Researcher: The target is the small CPxCG-related zinc finger protein, and the sequence shown may be only one domain of it. The binder is a nanobody, and residues in both chains are numbered sequentially as shown.
Target sequence: MTTANDSDETPRVPIVCPDCETTSRVPLSDVADAIERHNDQLHDGEAVAEVDPDIADRIADLAADELGLLENTE
Starting nanobody sequence: QVKLQESGGGLVQPGESLTLSCAVSVRGFRLYNVGWYRQAPGKQREMVASINFLGKPYYLDSVKGRFTVSRDNTKNTVKLQMNSLKPEDTAIYYCNALRFSSSGNLNYWGQGTQVTVSS

Predicted starting complex, target first:
Amino acid sequence: MTTANDSDETPRVPIVCPDCETTSRVPLSDVADAIERHNDQLHDGEAVAEVDPDIADRIADLAADELGLLENTE
Amino acid sequence: QVKLQESGGGLVQPGESLTLSCAVSVRGFRLYNVGWYRQAPGKQREMVASINFLGKPYYLDSVKGRFTVSRDNTKNTVKLQMNSLKPEDTAIYYCNALRFSSSGNLNYWGQGTQVTVSS
């Protein structure tokens, strides 16, 4: 990963795992992969890791905006 | 193997309601964003409603207040409740499942279901 492409505007999403007691922060575009990889590798595919519920509504708004932008370029 | 199957289309009168359903056979469905699109003859396909993997819905302005999208992550389904239907809602309605990935987005479409509102 190049740090030259990390802008202050890149949203980072906290992913929490209550079983591992960990928090990871990843770009919004990587959230699905990070959750799946964590659960596959550490929890046999069970849905344990999730977006931090304390900020999920705020992240849901950002995710909806990104989905709309991609649909407009179709 | 990923399959999207739309159902619930049909012929109705103006002012009536329909419920569309999309069954999405994919591992990790809860990580997908799901959209409903429609295409009428001679027109561009347009997004009507979507619901992202965190449960936030979006609506085309002309359907706000009439259409409601919802998802059930335990049944791998997304539904579109269409109320107060108008002739301009006549189109083929498609379900789309999209998962963002930095290694390449996963993007799948159903075959569509016809909705006809009599003119």
């Amino acid at each position: 990963m190049t740090t030259a492409n990390d802008s202050d505007e890149t949203p980072r999403v906290p992913i929490v795992c209550p079983d591992c007691e960990t928090t990871s922060r990843v770009p919004l575009s990587d959230v699905a992969d990070a959750i799946e990889r964590h659960n596959d590798q550490l929890h046999d595919g069970e849905a344990v890791a999730e977006v931090d519920p304390d900020i999920a509504d705020r992240i849901a708004d950002l995710a909806a905006d990104e989905l709309g932008l991609l649909e407009n370029t179709e | 193997q990923v399959k999207l199957q739309e159902s619930g289309g049909g012929l109705v009168q103006p002012g009536e309601s329909l419920t569309l359903s999309c069954a999405v056979s994919v591992r990790g469905f809860r990580l997908y964003n799901v959209g409903w699109y429609r295409q009428a003859p001679g027109k561009q396909r347009e997004m009507v409603a979507s619901i992202n993997f965190l449960g936030k819905p979006y609506y085309l302005d002309s359907v706000k207040g009439r259409f409601t999208v919802s998802r059930d992550n335990t049944k791998n389904t997304v539904k579109l409740q269409m109320n107060s239907l108008k002739p301009e809602d006549t189109a083929i309605y498609y379900c789309n499942a999209l998962r963002f990935s930095s290694s390449g987005n996963l993007n799948y479409w159903g075959q569509g279901t016809q909705v006809t509102v009599s003119s």
None of what follows has been tested at the bench; the structures and the outcomes alike are model predictions.

Researcher: The first candidate carries R30->K + L31->D + Y58->H. What do those residues do beforehand?

Modeller: In CDR1, R30 packs against the target's A47, and L31 sits against A32, I35 and E36. In CDR2, Y58 packs on A64 and hydrogen-bonds to the backbone of D65. The candidate is predicted to bind much more weakly, so the parent sequence stays as it is. The model can't place the variant reliably, so its new contacts are unknown. A likely factor is D31, which puts a negative charge where a hydrophobic side chain had sat beside the target's acidic E36.

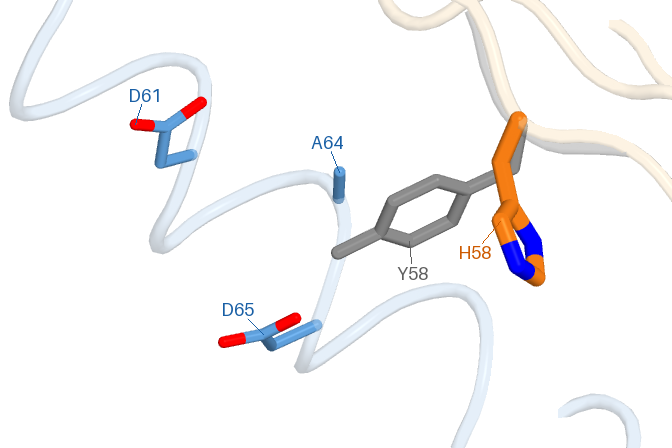
Y58->H near the target's D61, A64 and D65, with the old side chain in gray, the new one in orange and the target's residues in blue. Only one of the repeated predictions is pictured each time, with dashes for its possible hydrogen bonds; the discussion ignores those that don't recur across predictions.

Researcher: Next is R30->P + L54->I + F100->Q, on the same parent sequence.

Modeller: R30 is the residue on A47. L54, in CDR2, packs on the target's V51, I59 and A60, and F100, in CDR3, packs on L70. Predicted affinity falls, and none of the three mutations is kept. Again there is no trustworthy pose to read. Q100 may contribute, since it offers a polar side chain where an aromatic one met a leucine, but the three changes can't be separated.

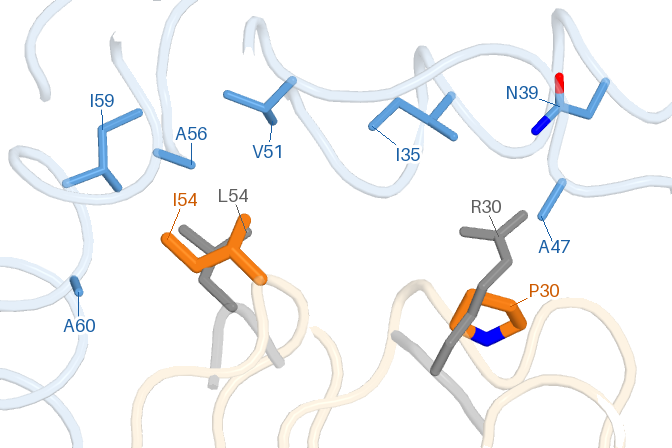
R30->P and L54->I, with the target's I35, N39, A47, V51, A56, I59 and A60.

Researcher: What about G28->S + F100->M + L106->E?

Modeller: F100 still packs on L70 in the parent sequence, while G28 in CDR1 and L106 in CDR3 have no steady contact with the target. This candidate is predicted to bind more tightly and becomes the new parent sequence, with S28, M100 and E106 all carried forward. M100 now packs on the target's L28, S29, E66 and L67, S28 hydrogen-bonds to E36, and the binder's R27 forms a salt bridge with E36. E106 touches nothing steadily. The broader hydrophobic packing and the new polar contacts probably help together; their shares are unknown.

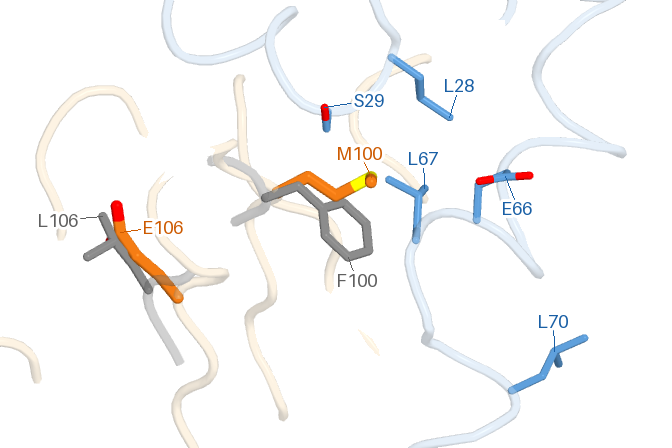
F100->M and L106->E, with the target's L28, S29, E66, L67 and L70.

Researcher: On that new parent sequence, consider L31->Y + Y58->L.

Modeller: L31 packs on A32, I35 and E36, and Y58 now makes only slight contact with L70. The candidate is predicted to bind more weakly, so both mutations are dropped. Y31 keeps I35 and E36 and adds a hydrogen bond to the target's N39, but loses A32. L58 packs on D61. The whole pose shifts, costing R27 its salt bridge with D40 and R30 its packing on A47. Those losses may outweigh the new contacts, though which mutation causes the shift is unclear.

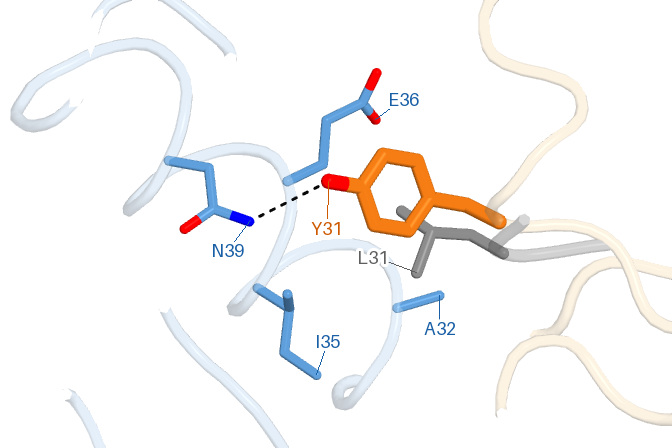
L31->Y, with the target's A32, I35, E36 and N39.

Researcher: And R30->M + M100->H + S102->H?

Modeller: R30 rests on A47, M100 covers L28, S29, E66 and L67, and S102 in CDR3 hydrogen-bonds to the target's D30. Predicted affinity drops sharply, and the parent sequence is unchanged. No dependable pose emerges. One plausible reason is that histidine at 100 is more polar than methionine and suits the leucines there less well.

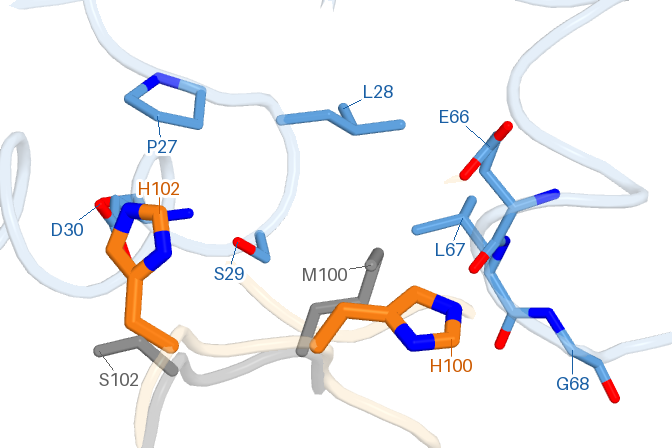
M100->H and S102->H modelled onto the parent's pose, with the target's P27, L28, S29, D30, E66, L67 and G68.

Researcher: The next pair is in CDR3: N96->T + R99->N.

Modeller: N96 hydrogen-bonds to the target's N72. R99 packs on A32 and forms salt bridges with D33 and E36. With both replaced, the candidate is predicted to bind far more weakly and is set aside. Its pose is too uncertain to interpret, but N99 is uncharged and can't form either salt bridge, which probably matters.

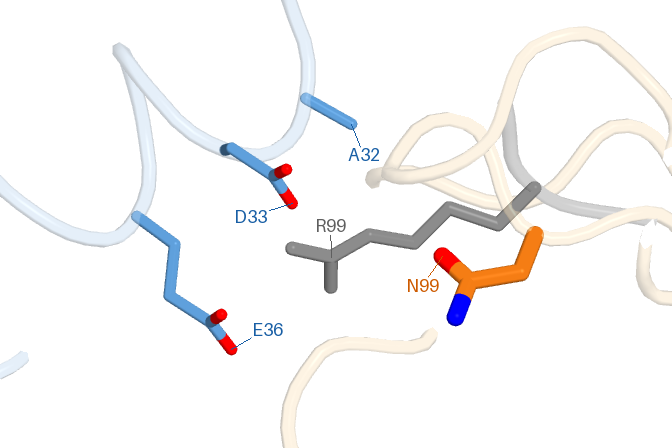
R99->N modelled onto the parent's pose, with the target's A32, D33 and E36.

Researcher: Does a longer uncharged side chain do any differently at that position? This one is R99->Q + S101->N.

Modeller: R99 has the same two salt bridges at stake, and its neighbour S101 hydrogen-bonds to D33. Here too predicted affinity falls a long way, and the parent sequence stands. The new contacts can't be resolved. Glutamine is closer to arginine in length but still lacks the charge to pair with D33 and E36, so the earlier inference holds, with S101->N as a possible second cause.

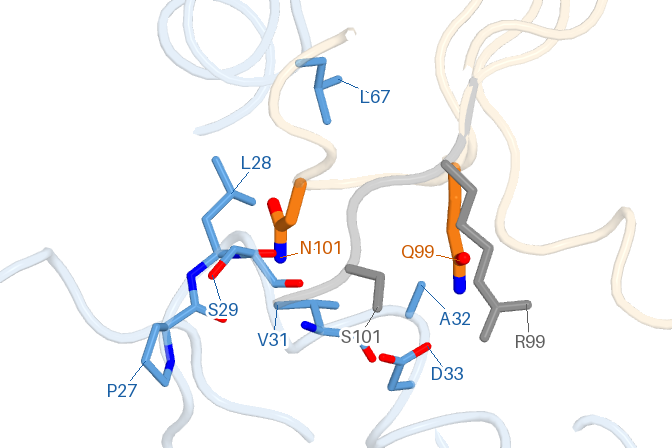
R99->Q and S101->N modelled onto the parent's pose, with the target's P27, L28, S29, V31, A32, D33 and L67.

Researcher: Then L98->G + N107->D, also in CDR3.

Modeller: L98 packs on the target's L67, G68 and L69, and N107 hydrogen-bonds to N72. The candidate is predicted to bind more weakly, and neither mutation is adopted. G98 and D107 both lose steady contact with the target. M100 also leaves L28, and S102 trades its hydrogen bond to D30 for bonds to D33. Glycine has no side chain to replace leucine's packing, which likely accounts for part of the loss.

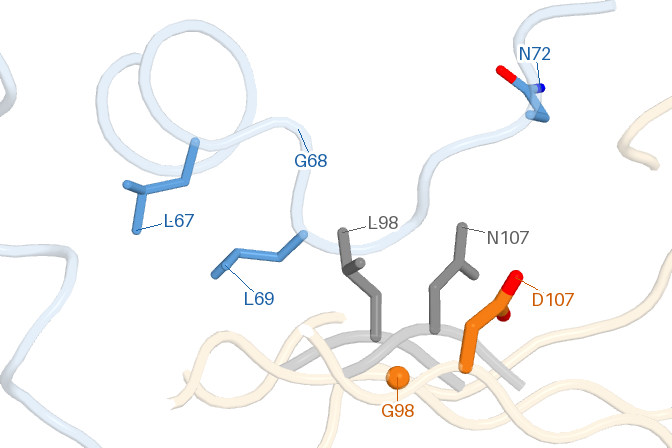
L98->G and N107->D, with the target's L67, G68, L69 and N72.

Researcher: Back in CDR1, how about S28->I + L31->F?

Modeller: S28 holds its hydrogen bond to E36, and L31 packs on A32, I35 and E36. Predicted affinity falls steeply, leaving the parent sequence in place. The variant has no reliable pose. Isoleucine can't make a side-chain hydrogen bond to E36, a probable cost. F31 stays hydrophobic, so polarity doesn't explain any harm it does.

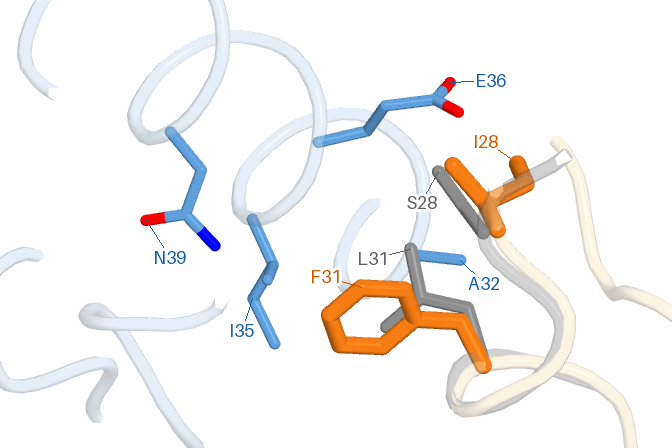
S28->I and L31->F modelled onto the parent's pose, with the target's A32, I35, E36 and N39.

Researcher: The next candidate touches all three loops: L31->M + F53->V + M100->R.

Modeller: L31 and M100 make the contacts already described, and F53 in CDR2 packs on the target's V31 and V51. This combination is predicted to bind much more weakly and is not kept. Its contacts can't be read with confidence. Valine is smaller than phenylalanine and probably covers less of V31 and V51, but the other two mutations may matter as much.

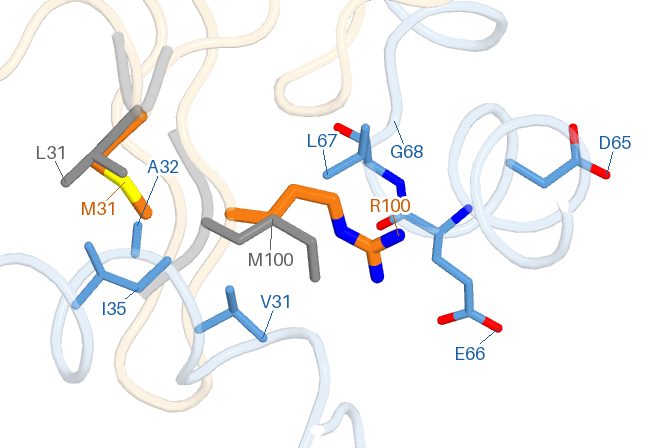
L31->M and M100->R modelled onto the parent's pose, with the target's V31, A32, I35, D65, E66, L67 and G68.

Researcher: Suppose position 99 keeps its positive charge: L98->Q + R99->K.

Modeller: L98 packs on L67, G68 and L69, and R99 pairs with D33 and E36 while packing on A32. Even so, predicted affinity falls heavily, and the parent sequence is retained. The pose is again unreliable. Lost charge can't be the reason this time. Q98 is a more likely one, being polar where leucine packed among leucines, though a poorer fit of lysine at 99 isn't excluded.

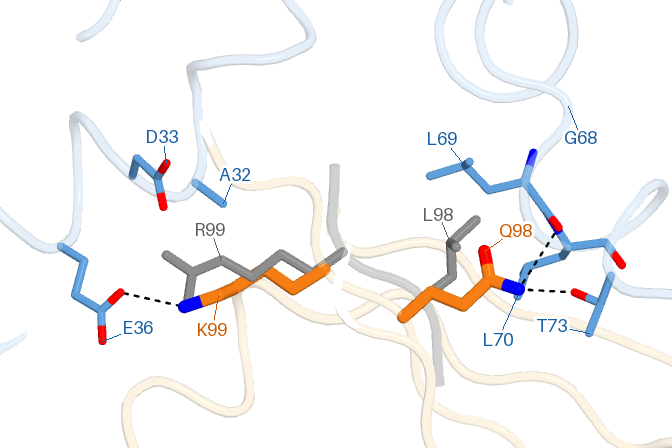
L98->Q and R99->K, with the target's A32, D33, E36, G68, L69, L70 and T73.

Researcher: Another swap that conserves charge is K56->R, here with N107->H.

Modeller: K56 in CDR2 packs on A60 and forms a salt bridge with D61, and N107 hydrogen-bonds to N72. The candidate is predicted to bind more weakly, so both are discarded. R56 keeps both of K56's contacts. H107 loses the bond to N72 and only grazes E71, and the binder's N33 lets go of L67. The contacts point towards position 107, but no candidate tests it alone.

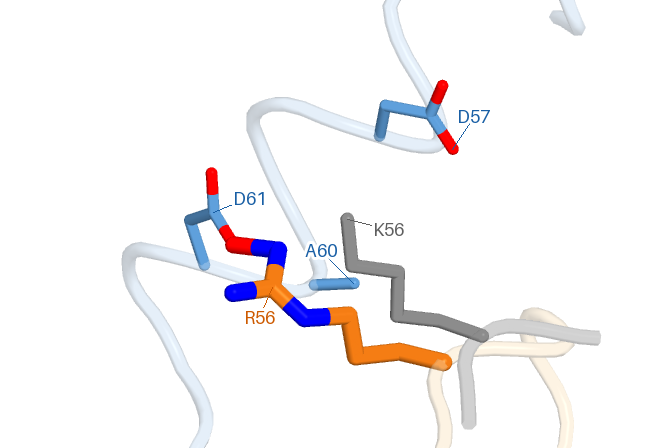
K56->R, with the target's D57, A60 and D61.

Researcher: What happens with two hydrophobic exchanges, F53->M + L98->F?

Modeller: F53 covers V31 and V51, and L98 covers L67, G68 and L69. Predicted affinity falls by a wide margin, and the parent sequence doesn't change. There is no firm pose to examine. All four side chains are hydrophobic, so hydrophobicity alone doesn't explain the result. Differences in size and shape may, but the contacts don't settle it.

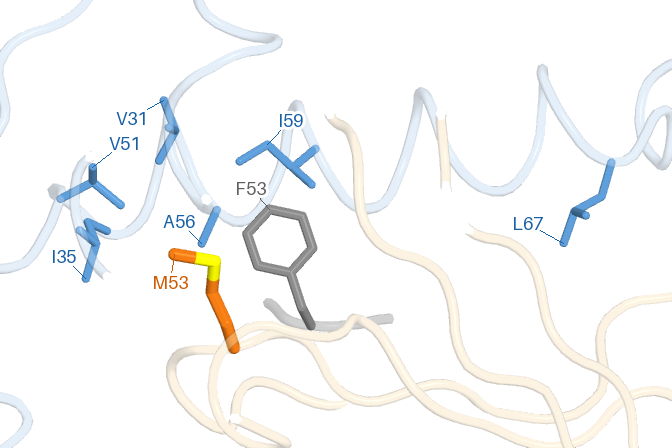
F53->M, with the target's V31, I35, V51, A56, I59 and L67.

Researcher: Now N52->L + P57->I, both in CDR2.

Modeller: N52 makes only marginal contact with the target's A60 and L67, and P57 has no steady contact. The candidate is predicted to bind much more tightly, so L52 and I57 join the parent sequence. L52 packs on A60 and A64, while I57 still touches nothing steadily. The pose shifts: K56 gains a salt bridge with D57, and Y58 a hydrogen bond to D61. A hydrophobic side chain facing two alanines is a sensible explanation, but I57 could be helping indirectly.

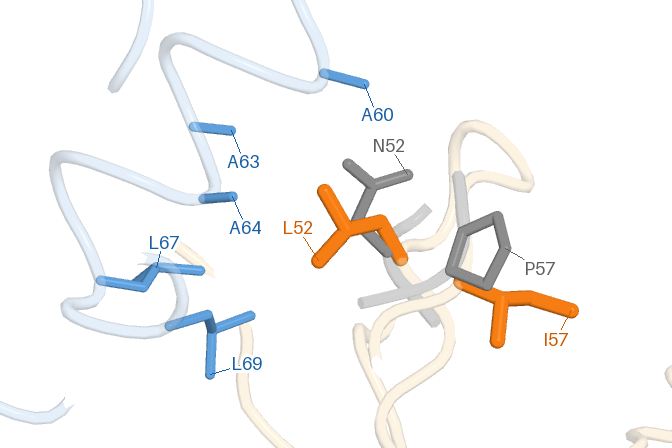
N52->L and P57->I, with the target's A60, A63, A64, L67 and L69.

Researcher: On the updated parent sequence, try S28->K + N33->D + S102->G.

Modeller: S28 hydrogen-bonds to E36, and the binder's N33 lightly touches L67. S102 hydrogen-bonds to D30 and also pairs backbone to backbone with S29. Predicted affinity collapses, and all three mutations are rejected. The pose can't be trusted. G102 has no side chain to bond with D30, and that may be part of it, but the three effects remain tangled.

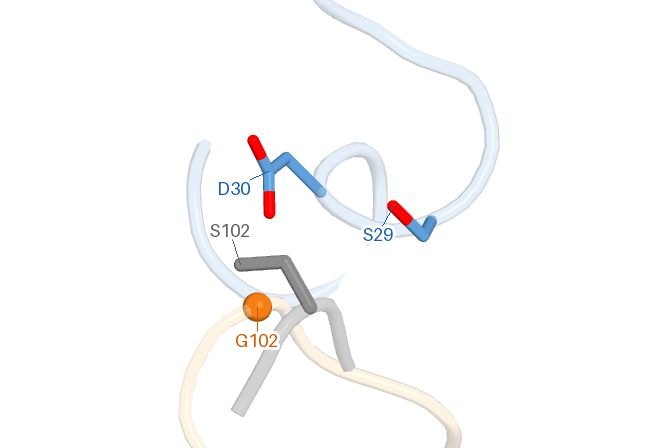
S102->G modelled onto the parent's pose, with the target's S29 and D30.

Researcher: Could a polar residue work at 31? The candidate is L31->N + S101->Q.

Modeller: L31 packs on A32, I35 and E36. S101 hydrogen-bonds to the target's D33 and pairs with the backbone of S29. The candidate is predicted to bind more weakly, and the parent sequence holds. N31 is rich in new contacts, with hydrogen bonds to D33 and to the backbone of S29, V31, A32 and D33. Q101 only packs on S29. Meanwhile R27 loses its salt bridges with E36 and D40, and R30 leaves A47. Losing those charge pairs probably offsets the new hydrogen bonds.

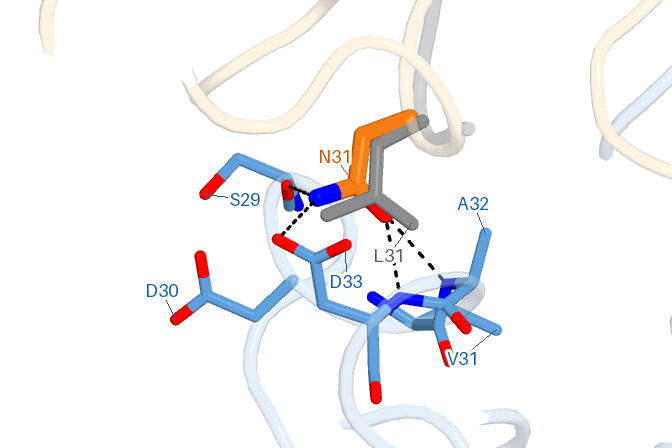
L31->N, with the target's S29, D30, V31, A32 and D33.

Researcher: Next comes V34->M + Y58->I.

Modeller: V34 in CDR1 has no steady contact. Y58 hydrogen-bonds to D61 and packs on A64 and L70. Predicted affinity rises, so M34 and I58 are carried forward. I58 gives up the hydrogen bond and packs on L69 and L70 instead. K56 gains A64 but loses D57, and M34 still doesn't touch the target steadily. Isoleucine probably suits the two leucines, though an indirect effect of M34 can't be excluded.

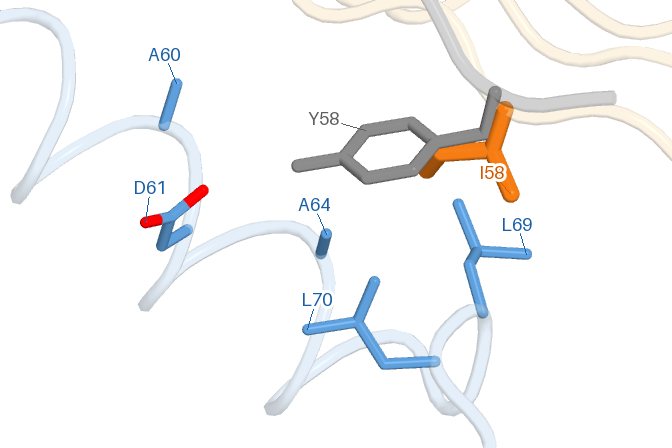
Y58->I, with the target's A60, D61, A64, L69 and L70.

Researcher: The last candidate is R27->N + L31->W + S102->A.

Modeller: R27 forms salt bridges with E36 and D40, L31 has its usual three contacts, and S102 bonds to D30 and S29. The candidate is predicted to bind far more weakly, so the parent sequence survives. N27 has no steady contact, W31 keeps A32 and I35 but not E36, and A102 holds S29 and D30 through its backbone alone. Asparagine's lack of charge, which removes both of R27's salt bridges, is a likely contributor.

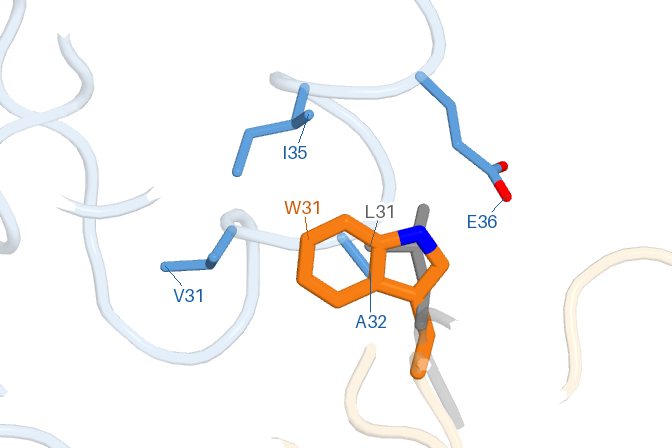
L31->W, with the target's V31, A32, I35 and E36.

Researcher: Which sequence stands as the overall best?

Modeller: It is the parent sequence left by V34->M + Y58->I, which also carries G28->S, F100->M, L106->E, N52->L and P57->I. It is predicted to bind much more tightly than the starting nanobody.
Final nanobody sequence: QVKLQESGGGLVQPGESLTLSCAVSVRSFRLYNMGWYRQAPGKQREMVASILFLGKIIYLDSVKGRFTVSRDNTKNTVKLQMNSLKPEDTAIYYCNALRMSSSGNENYWGQGTQVTVSS

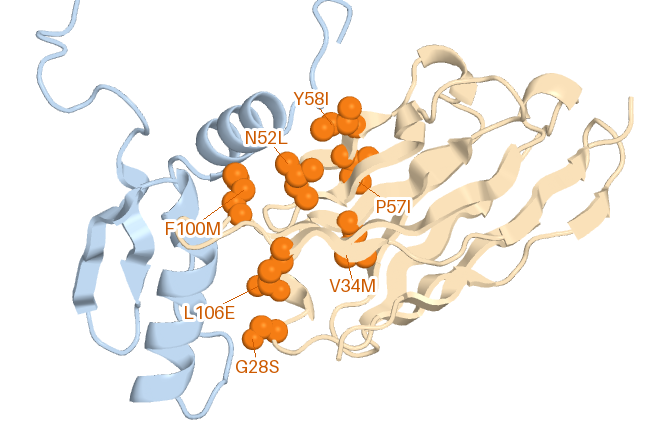
The whole final complex, with the target in pale blue, the binder in pale orange and the side chains that differ from the start as orange spheres.

Researcher: What does this target want from a binder?

Modeller: The predictions favor hydrophobic side chains matched to a helical surface edged with acids. Leucine at 31 faces A32 and I35, and every replacement tried there, whether polar, acidic, aromatic or methionine, belongs to a losing candidate. F53 covers V31 and I35, L54 covers V51, I59 and A60, and L98 meets L67. L52, I58 and M100 extend that packing over A63, A64, L67, L69 and L70.

Positive charge matters around the acids. R27 pairs with E36 and D40, R99 with D33 and E36, and K56 with D61. Uncharged replacements at 27 and 99 fare badly in the predictions, and so does lysine at 99, so charge may not be enough there. Small serines at 28, 101 and 102 suit hydrogen bonds to E36, D33 and D30.

The predictions advise against an acid at 31, polar side chains at 98 or 100, and losing the arginines at 27 and 99. Even swaps between similar residues deserve caution, as F53->M + L98->F shows. Every candidate combines mutations, so these are preferences for each position, not proven single effects.